Scientist: A lone lysine stands out at this site, among prolines, threonines, aliphatic side chains and a histidine. It belongs to a MoaF-like domain-containing protein from Actinomycetes, and the binder is a nanobody. Both chains are numbered sequentially, without an antibody scheme.

Target: MTGNGFAPPPQNDKIGGPSTTELAGTVIEYTYSTGNRYRMEFDPQTLTFHLLEGSAPPHTVTLPYRARLIRCELYLVTWIVKPGIHVTLLVDLAERLVHVSAMMPPNQWEFFDLGHISVVQLPEESHL

Starting nanobody: EVQLVESGGGLVQAGGSLRLSCVASGITISDNLLAWYRQPPGNERDWVATIYLEFTNYADSVKGRFTVSRDNAKNTLYLQMNSLEPEDTATYYCWDYDNDIWGQGTLVTVSS

Co-folded model of the target and the binder:
Amino acid sequence: MTGNGFAPPPQNDKIGGPSTTELAGTVIEYTYSTGNRYRMEFDPQTLTFHLLEGSAPPHTVTLPYRARLIRCELYLVTWIVKPGIHVTLLVDLAERLVHVSAMMPPNQWEFFDLGHISVVQLPEESHL
Amino acid sequence: EVQLVESGGGLVQAGGSLRLSCVASGITISDNLLAWYRQPPGNERDWVATIYLEFTNYADSVKGRFTVSRDNAKNTLYLQMNSLEPEDTATYYCWDYDNDIWGQGTLVTVSS
């Protein structure tokens, strides 16, 4: 890393699309083909995921994320733990699927899988 | 060699405090996703706390009593345990998610 810093990318709502916080208040539970079951809770700027069952020890982690609305009920969600360890999800609430493409520790192996959503909790909304 | 080494365990009376340390060697754990687990005698290993950046998470059973922290300059993860109860008796392990490495554990015994 240089000492000159990194300039943030230009904000442009028309190119690449704006980020969204629409998932805030949403909770999903889903299971990958590996048997790993997650609960994921969205806040506006962070998400919290819980590994509930699977090959790794259960744990709960809160971290910042970015999301983009692709179309109604379909979201691109991404986060980076550090360079070389990152997760991208397509969260498809309509079809109740989570598609994952990730580089995982250790040794930055690829995780490419499909999870089935068993629980969806949406924030309560007013029609006002 | 690459390892995590926990220390600071011991025998303490209920209501007491202990501070556990987990020192990494052969790897750098700065800014890694790090966690503490515990294994009570005769039971499965339970998650205790996680730290990533400024974000911490705690199991309900330890919230308000335990604080996870780290010192990147010393390559060390800490667990401050206050108001200890006999149910906190366990072997405590640190875990580095980024490298998928565990320590060997340190025993904490809380007497009533």

Colleague: Every structure and outcome here is computed, with no lab measurement behind it. Each trial makes one mutation in the reference, meaning the best design so far.

Scientist: Assume T50Y is introduced in CDR2. Is binding predicted to drop?

Colleague: Yes, it is predicted to drop sharply. Binder T50 hydrogen-bonds to the backbone of target T60 and rests against V61, on a strand. With tyrosine, no reliable pose emerges. Its long ring probably cannot reproduce that close polar contact.

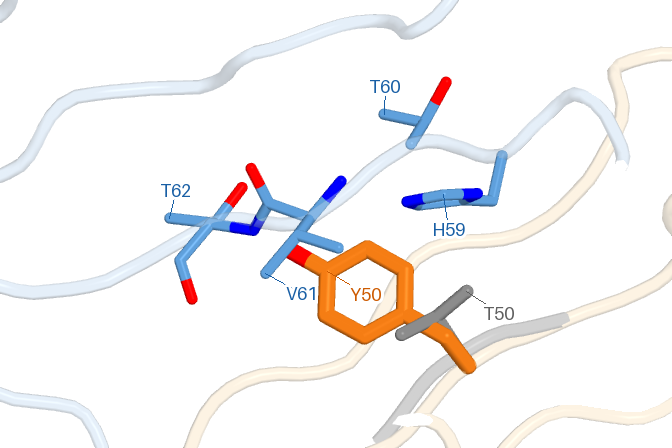
T50Y overlaid on the reference pose near target H59, T60, V61 and T62, with the old side chain gray, the new one orange and target residues blue. These views use one predicted model apiece and draw its polar contacts as dashes; the text follows the consensus of the predictions, so the two can differ.

Scientist: Would Y52W, also in CDR2, count as affinity maturation?

Colleague: No, predicted affinity erodes badly. Binder Y52 lies against target L63 and V81 and hydrogen-bonds to the V81 backbone. With tryptophan the nanobody sits differently, and the new ring meets target V81, K82, I85 and M104. Extra aromatic surface apparently cannot replace tyrosine's shape and hydrogen bond.

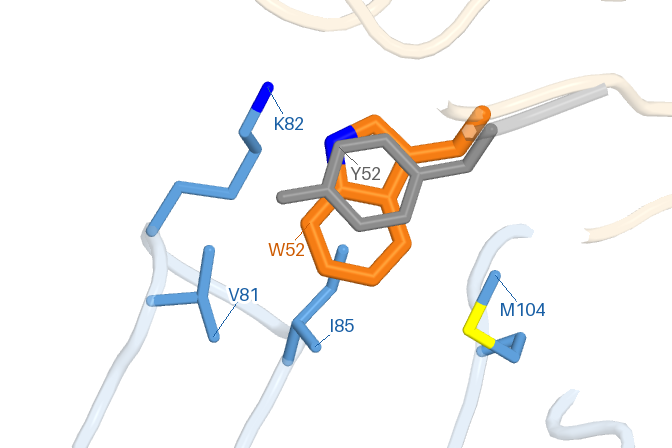
Y52W with the old binder overlaid on the new pose, showing target V81, K82, I85 and M104.

Scientist: Is N99M in CDR3 something I'd regret ordering?

Colleague: Not really; predicted binding is about unchanged. Asparagine and methionine both only graze target P106, so their chemistry probably matters little here. The reference keeps N99.

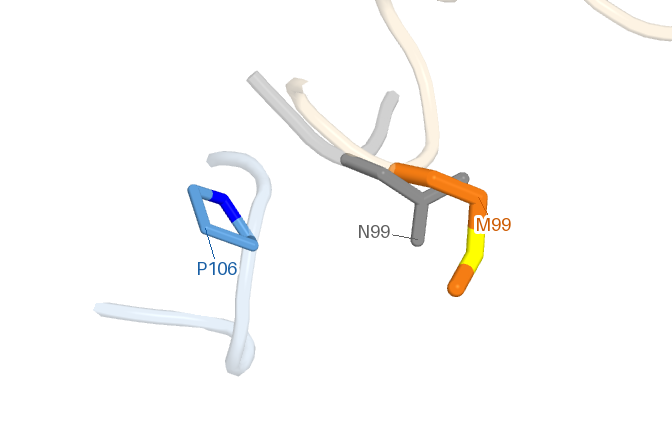
N99M beside target P106.

Scientist: Is Y52A bad news for binding?

Colleague: Yes, the prediction is very bad news, with no dependable pose. Alanine has neither the ring that covers target L63 and V81 nor a side chain able to hydrogen-bond. Together with tryptophan, it suggests a specific need for tyrosine.

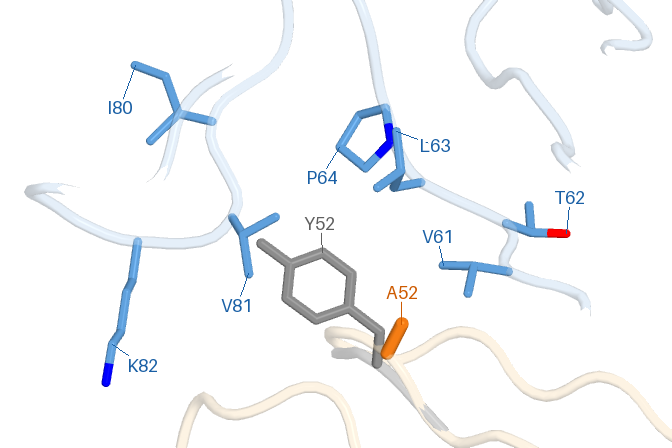
Y52A overlaid on the reference pose, with target L63, P64, I80 and V81.

Scientist: What verdict would you give D100M in CDR3?

Colleague: Favourable; predicted binding goes up. The aspartate touches target P106, while methionine lies against both P105 and P106. Binder W95 also picks up target P57. Proline rings offer no complementary charge, so a flexible nonpolar side chain plausibly suits this loop better. D100M joins the reference.

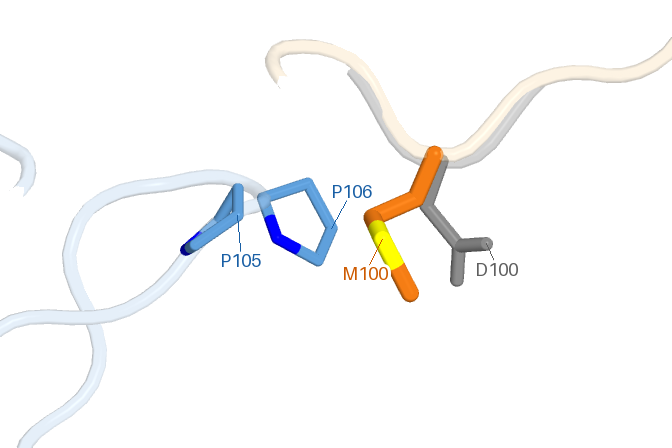
D100M beside target P105 and P106.

Scientist: Would N57M in CDR2 outcompete that reference?

Colleague: No, it is predicted to lose by a wide margin. Binder N57 rests on target T60 and hydrogen-bonds to T62. The variant adopts another pose, with methionine against target M104 and W109. Losing the amide may remove a bond that aligns CDR2 along the strand.

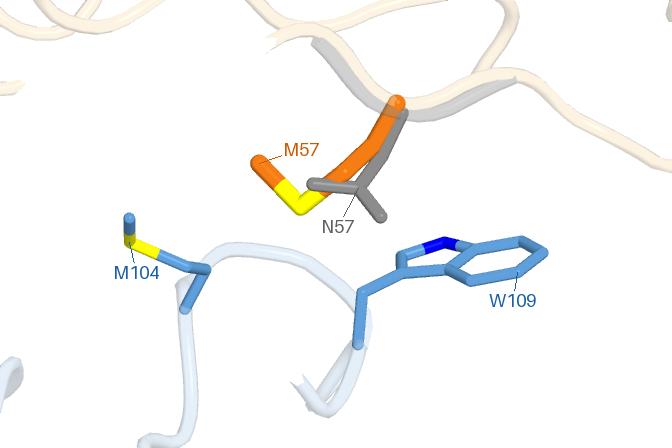
N57M with the old binder overlaid on the new pose, showing target M104 and W109.

Scientist: Suppose we make F55M in CDR2. Does predicted binding fall?

Colleague: Yes, steeply. Binder F55 spans target T46, T62, L63 and P64. Methionine keeps the others but misses T46, and binder W95 loses target P57. A broad, rigid ring seems to cover this strand surface better than a flexible chain.

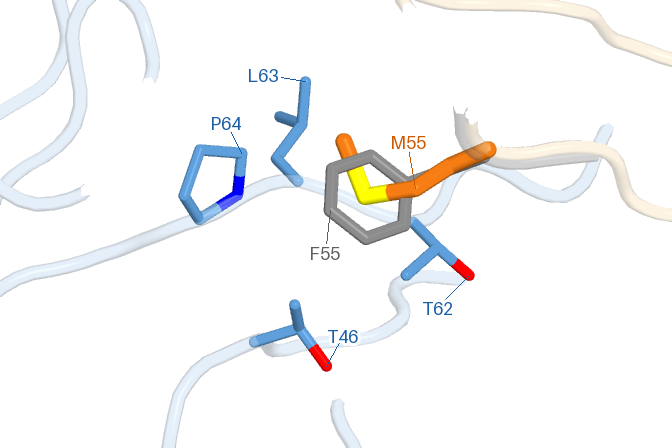
F55M with target T46, T62, L63 and P64.

Scientist: Would Y97D in CDR3 mature affinity?

Colleague: No, computed affinity is much lower. Binder Y97 leans on target P105, whereas aspartate only brushes H59. Binder W95 loses target H59, and binder D98 loses target I85. New hydrogen bonds from binder Y37 and N57 to the target backbone do not compensate. The ring may help seat CDR3 as a whole.

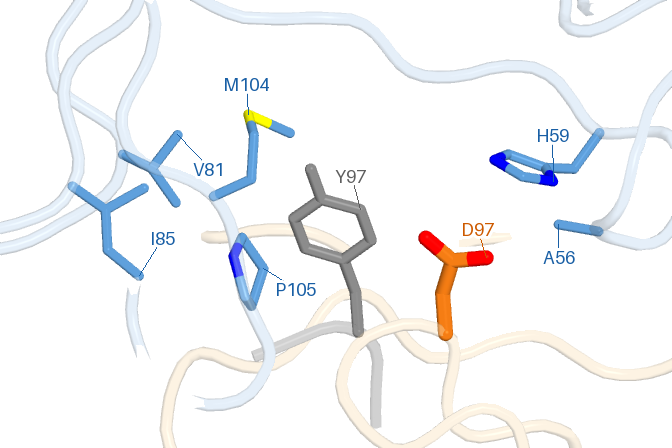
Y97D with target H59, V81, I85, M104 and P105.

Scientist: Would I regret ordering N57S?

Colleague: Probably; predicted binding gets far worse, and the pose is uncertain. Serine is polar, but may be too short to lie on target T60 and reach T62. Since methionine also fares poorly, both the length and the hydrogen bonding of asparagine seem to count.

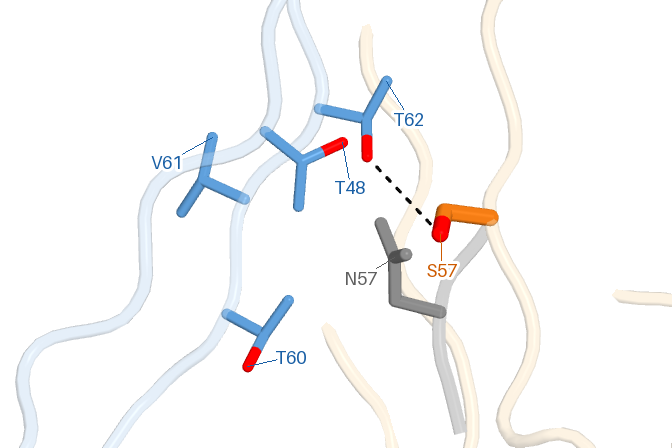
N57S with target T48, T60, V61 and T62.

Scientist: Does F55P spell bad news?

Colleague: Yes, very bad news in the prediction, which finds no trustworthy pose. Proline is unlikely to span target T46 through to P64 as phenylalanine does, and it may also distort the CDR2 backbone.

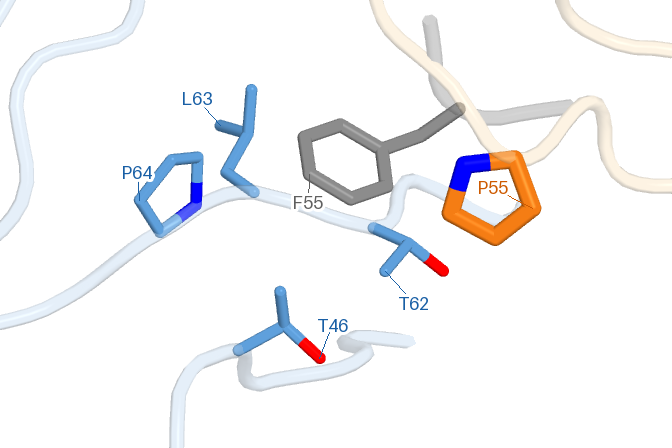
F55P with target T46, T62, L63 and P64.

Scientist: What is the verdict on L33K in CDR1?

Colleague: Strongly unfavourable; predicted binding goes down. Binder L33 makes a nonpolar contact with target V61, and with lysine the complex has no convincing arrangement. Putting a charge against valine is probably costly.

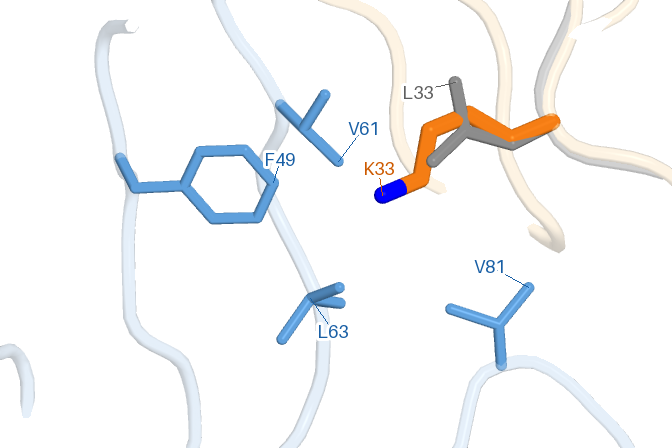
L33K overlaid on the reference pose, with target F49, V61, L63 and V81.

Scientist: Would L53F in CDR2 beat the reference for the target?

Colleague: No, it is expected to lose, though less heavily. Binder L53 sits on target P64. Phenylalanine instead meets G5 and F6 near the target's N-terminus, which appears to be a poor exchange for the contact at the main site.

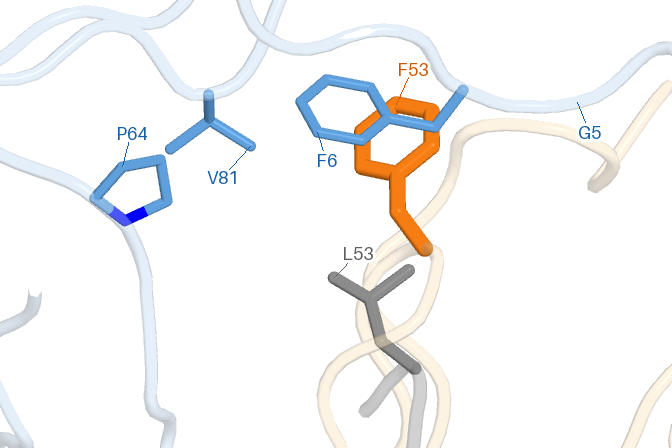
L53F with target G5, F6, P64 and V81.

Scientist: Assume D98V goes into CDR3. Is binding predicted to drop?

Colleague: No, it is predicted to rise. Binder D98 contacts target K82 and I85 and forms a salt bridge with that lysine. Valine keeps the packing without the bridge. Binder Y52 gains target P64 and binder Y97 gains target H59, while binder W95 loses target P57 and H59, and binder Y37 loses its hydrogen bond to the target's P58 backbone.

Scientist: Why might that trade pay?

Colleague: A surface salt bridge often earns little, because both charges must shed water. Valine plausibly fits better against isoleucine and the hydrocarbon stem of lysine, though the shifts elsewhere may contribute. The reference now carries D98V and D100M.

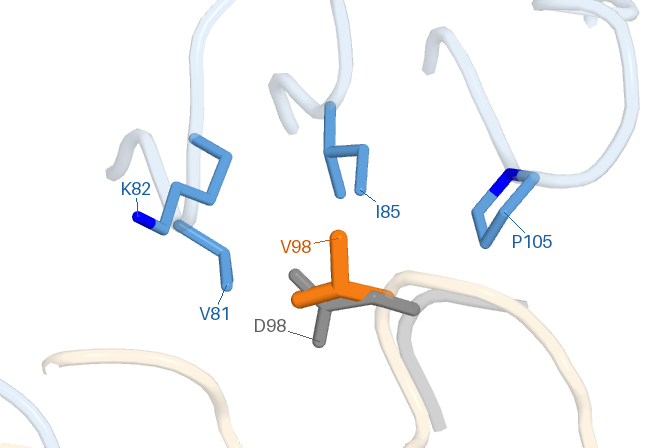
D98V with target V81, K82, I85 and P105.

Scientist: Would T50V be an affinity-maturing mutation?

Colleague: No, modelled affinity falls a long way, and no pose is reliable. Valine is nearly threonine's shape, with a methyl in place of the hydroxyl. That points to the hydrogen bond with the backbone of target T60 as the likely requirement.

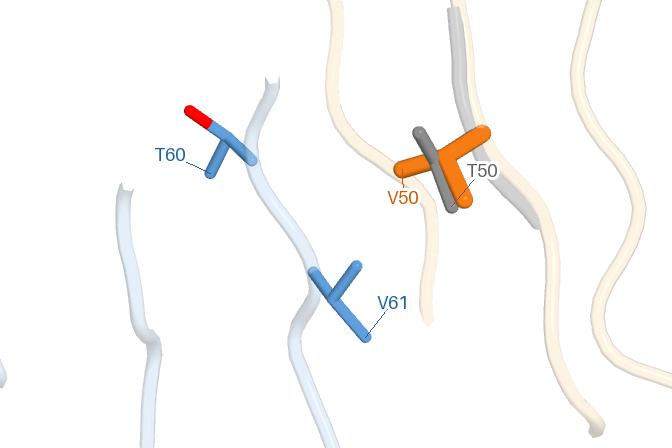
T50V overlaid on the reference pose, with target T60 and V61.

Scientist: Is L33S an order I'd regret?

Colleague: Probably; expected binding is much weaker, with no settled pose. Serine is small and polar, and would likely leave target V61 poorly covered. So charge alone need not explain the lysine result; losing leucine's nonpolar bulk may be enough.

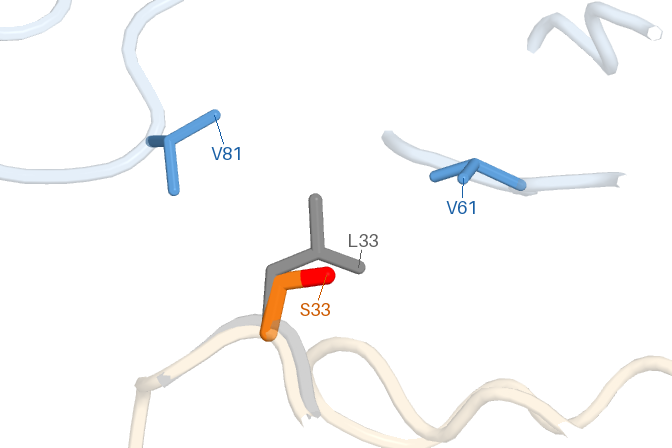
L33S overlaid on the reference pose, with target V61 and V81.

Scientist: Is T50I bad news for the nanobody?

Colleague: Yes, it predicts a large loss and leaves the pose in doubt. Isoleucine might suit target V61, but its side chain cannot bond to the T60 backbone. With tyrosine and valine, this suggests the position needs a hydroxyl on a short side chain.

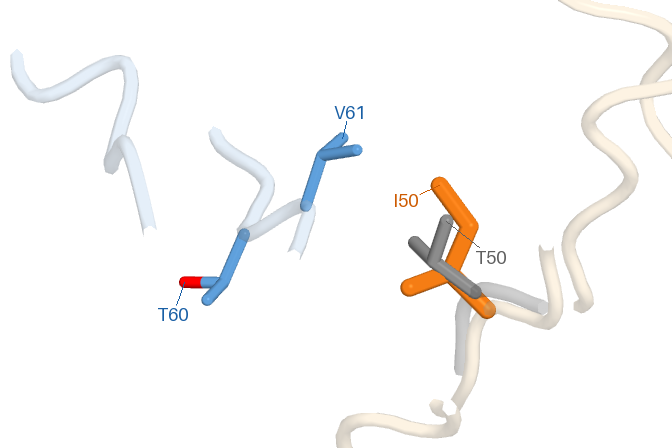
T50I with target T60 and V61.

Scientist: How would you judge F55W?

Colleague: Neutral; predicted binding is roughly flat. Tryptophan covers target T46, T62 and P64, as phenylalanine does in this reference, though binder L53 loses P64. Set beside methionine and proline, this suggests that an aromatic face is what matters. F55 stays.

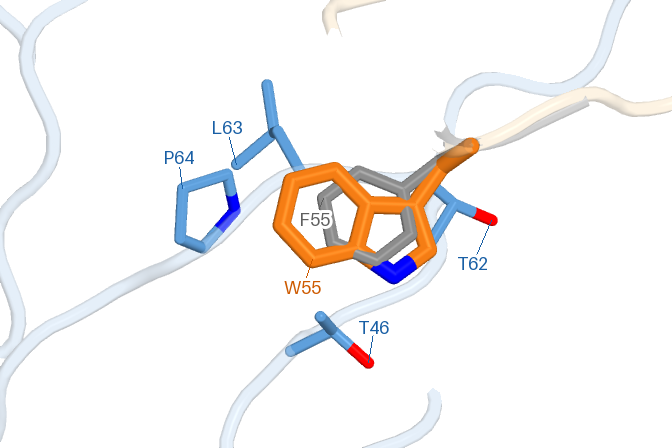
F55W with target T46, T62, L63 and P64.

Scientist: Would V98K outcompete the reference?

Colleague: No, it is predicted to fall far behind. Binder V98 nestles against target K82 and I85, while lysine leaves them for P83. Binder N32 loses its hydrogen bond to target K82, and binder Y52 loses its bond to the target's V81 backbone. Repulsion from K82 is a plausible cause, since both neutral valine and acidic aspartate stay against it.

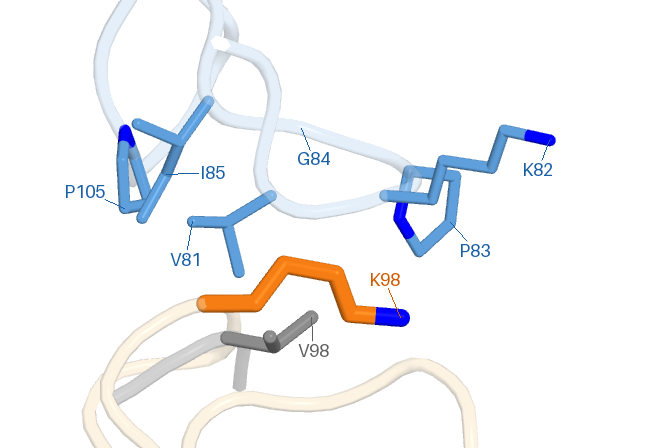
V98K with target V81, K82, P83 and I85.

Scientist: Say we introduce L33E. Does predicted binding drop?

Colleague: Yes, greatly. Glutamate keeps leucine's contact with target V61 and adds a hydrogen bond to H59. The framework gains too, with binder Y37 engaging target P58 and binder W102 touching target P57. But binder Y52 loses target P64, and binder M100 loses target P105. As with lysine and serine, a polar group seems a poor substitute for leucine here.

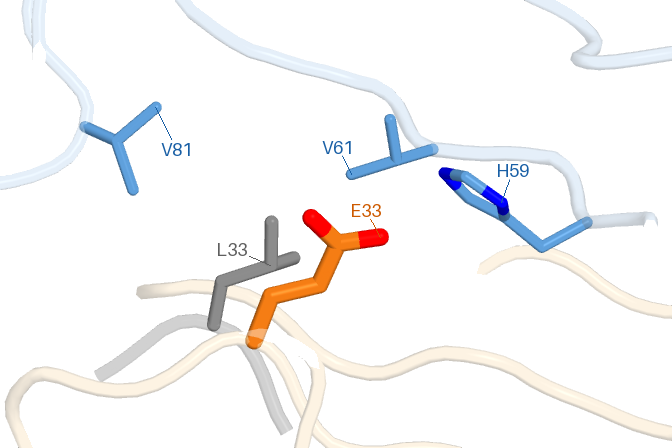
L33E with target H59, V61 and V81.

Scientist: Which design comes out best overall?

Colleague: The one carrying D98V and D100M. It is predicted to bind better than the starting nanobody, and its modelled interface is confident.

Final nanobody: EVQLVESGGGLVQAGGSLRLSCVASGITISDNLLAWYRQPPGNERDWVATIYLEFTNYADSVKGRFTVSRDNAKNTLYLQMNSLEPEDTATYYCWDYVNMIWGQGTLVTVSS

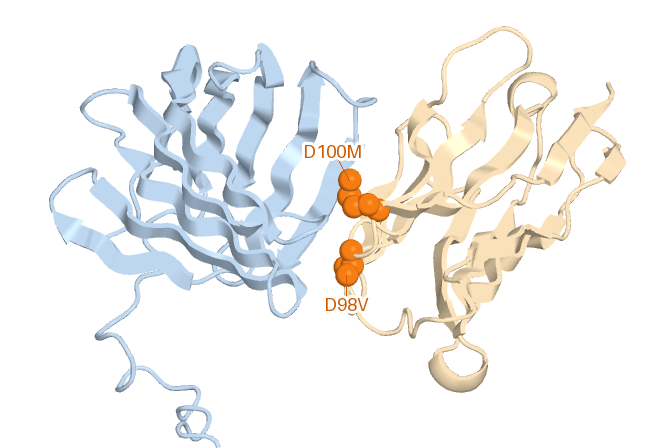
The whole final complex, with the target pale blue, the binder pale orange and the side chains that differ from the start as orange spheres.

Scientist: So what does this target want from a binder?

Colleague: Along the target strand from T60 to P64, the predictions favour a precise mix of hydrogen bonds and nonpolar cover. That means binder T50 bonding to the T60 backbone, N57 bonding to T62, L33 against V61, L53 on P64, and phenylalanine or tryptophan at 55. Binder Y52 links this strand to target I80 and V81, whose backbone it hydrogen-bonds.

In CDR3 they favour keeping the ring of Y97, with valine at 98 against target K82 and I85 and methionine at 100 over target P105 and P106. Binder position 99 appears to matter little. The lysine can find polar partners in CDR1 instead, through binder N32 and the S30 backbone.

The predictions argue against polar or charged residues at binder 33, aspartate at 97, a positive charge at 98, a ring at 53 and a non-aromatic residue at 55. They also disfavour every tested replacement of the hydrogen-bonding T50, Y52 and N57, even one of nearly identical shape.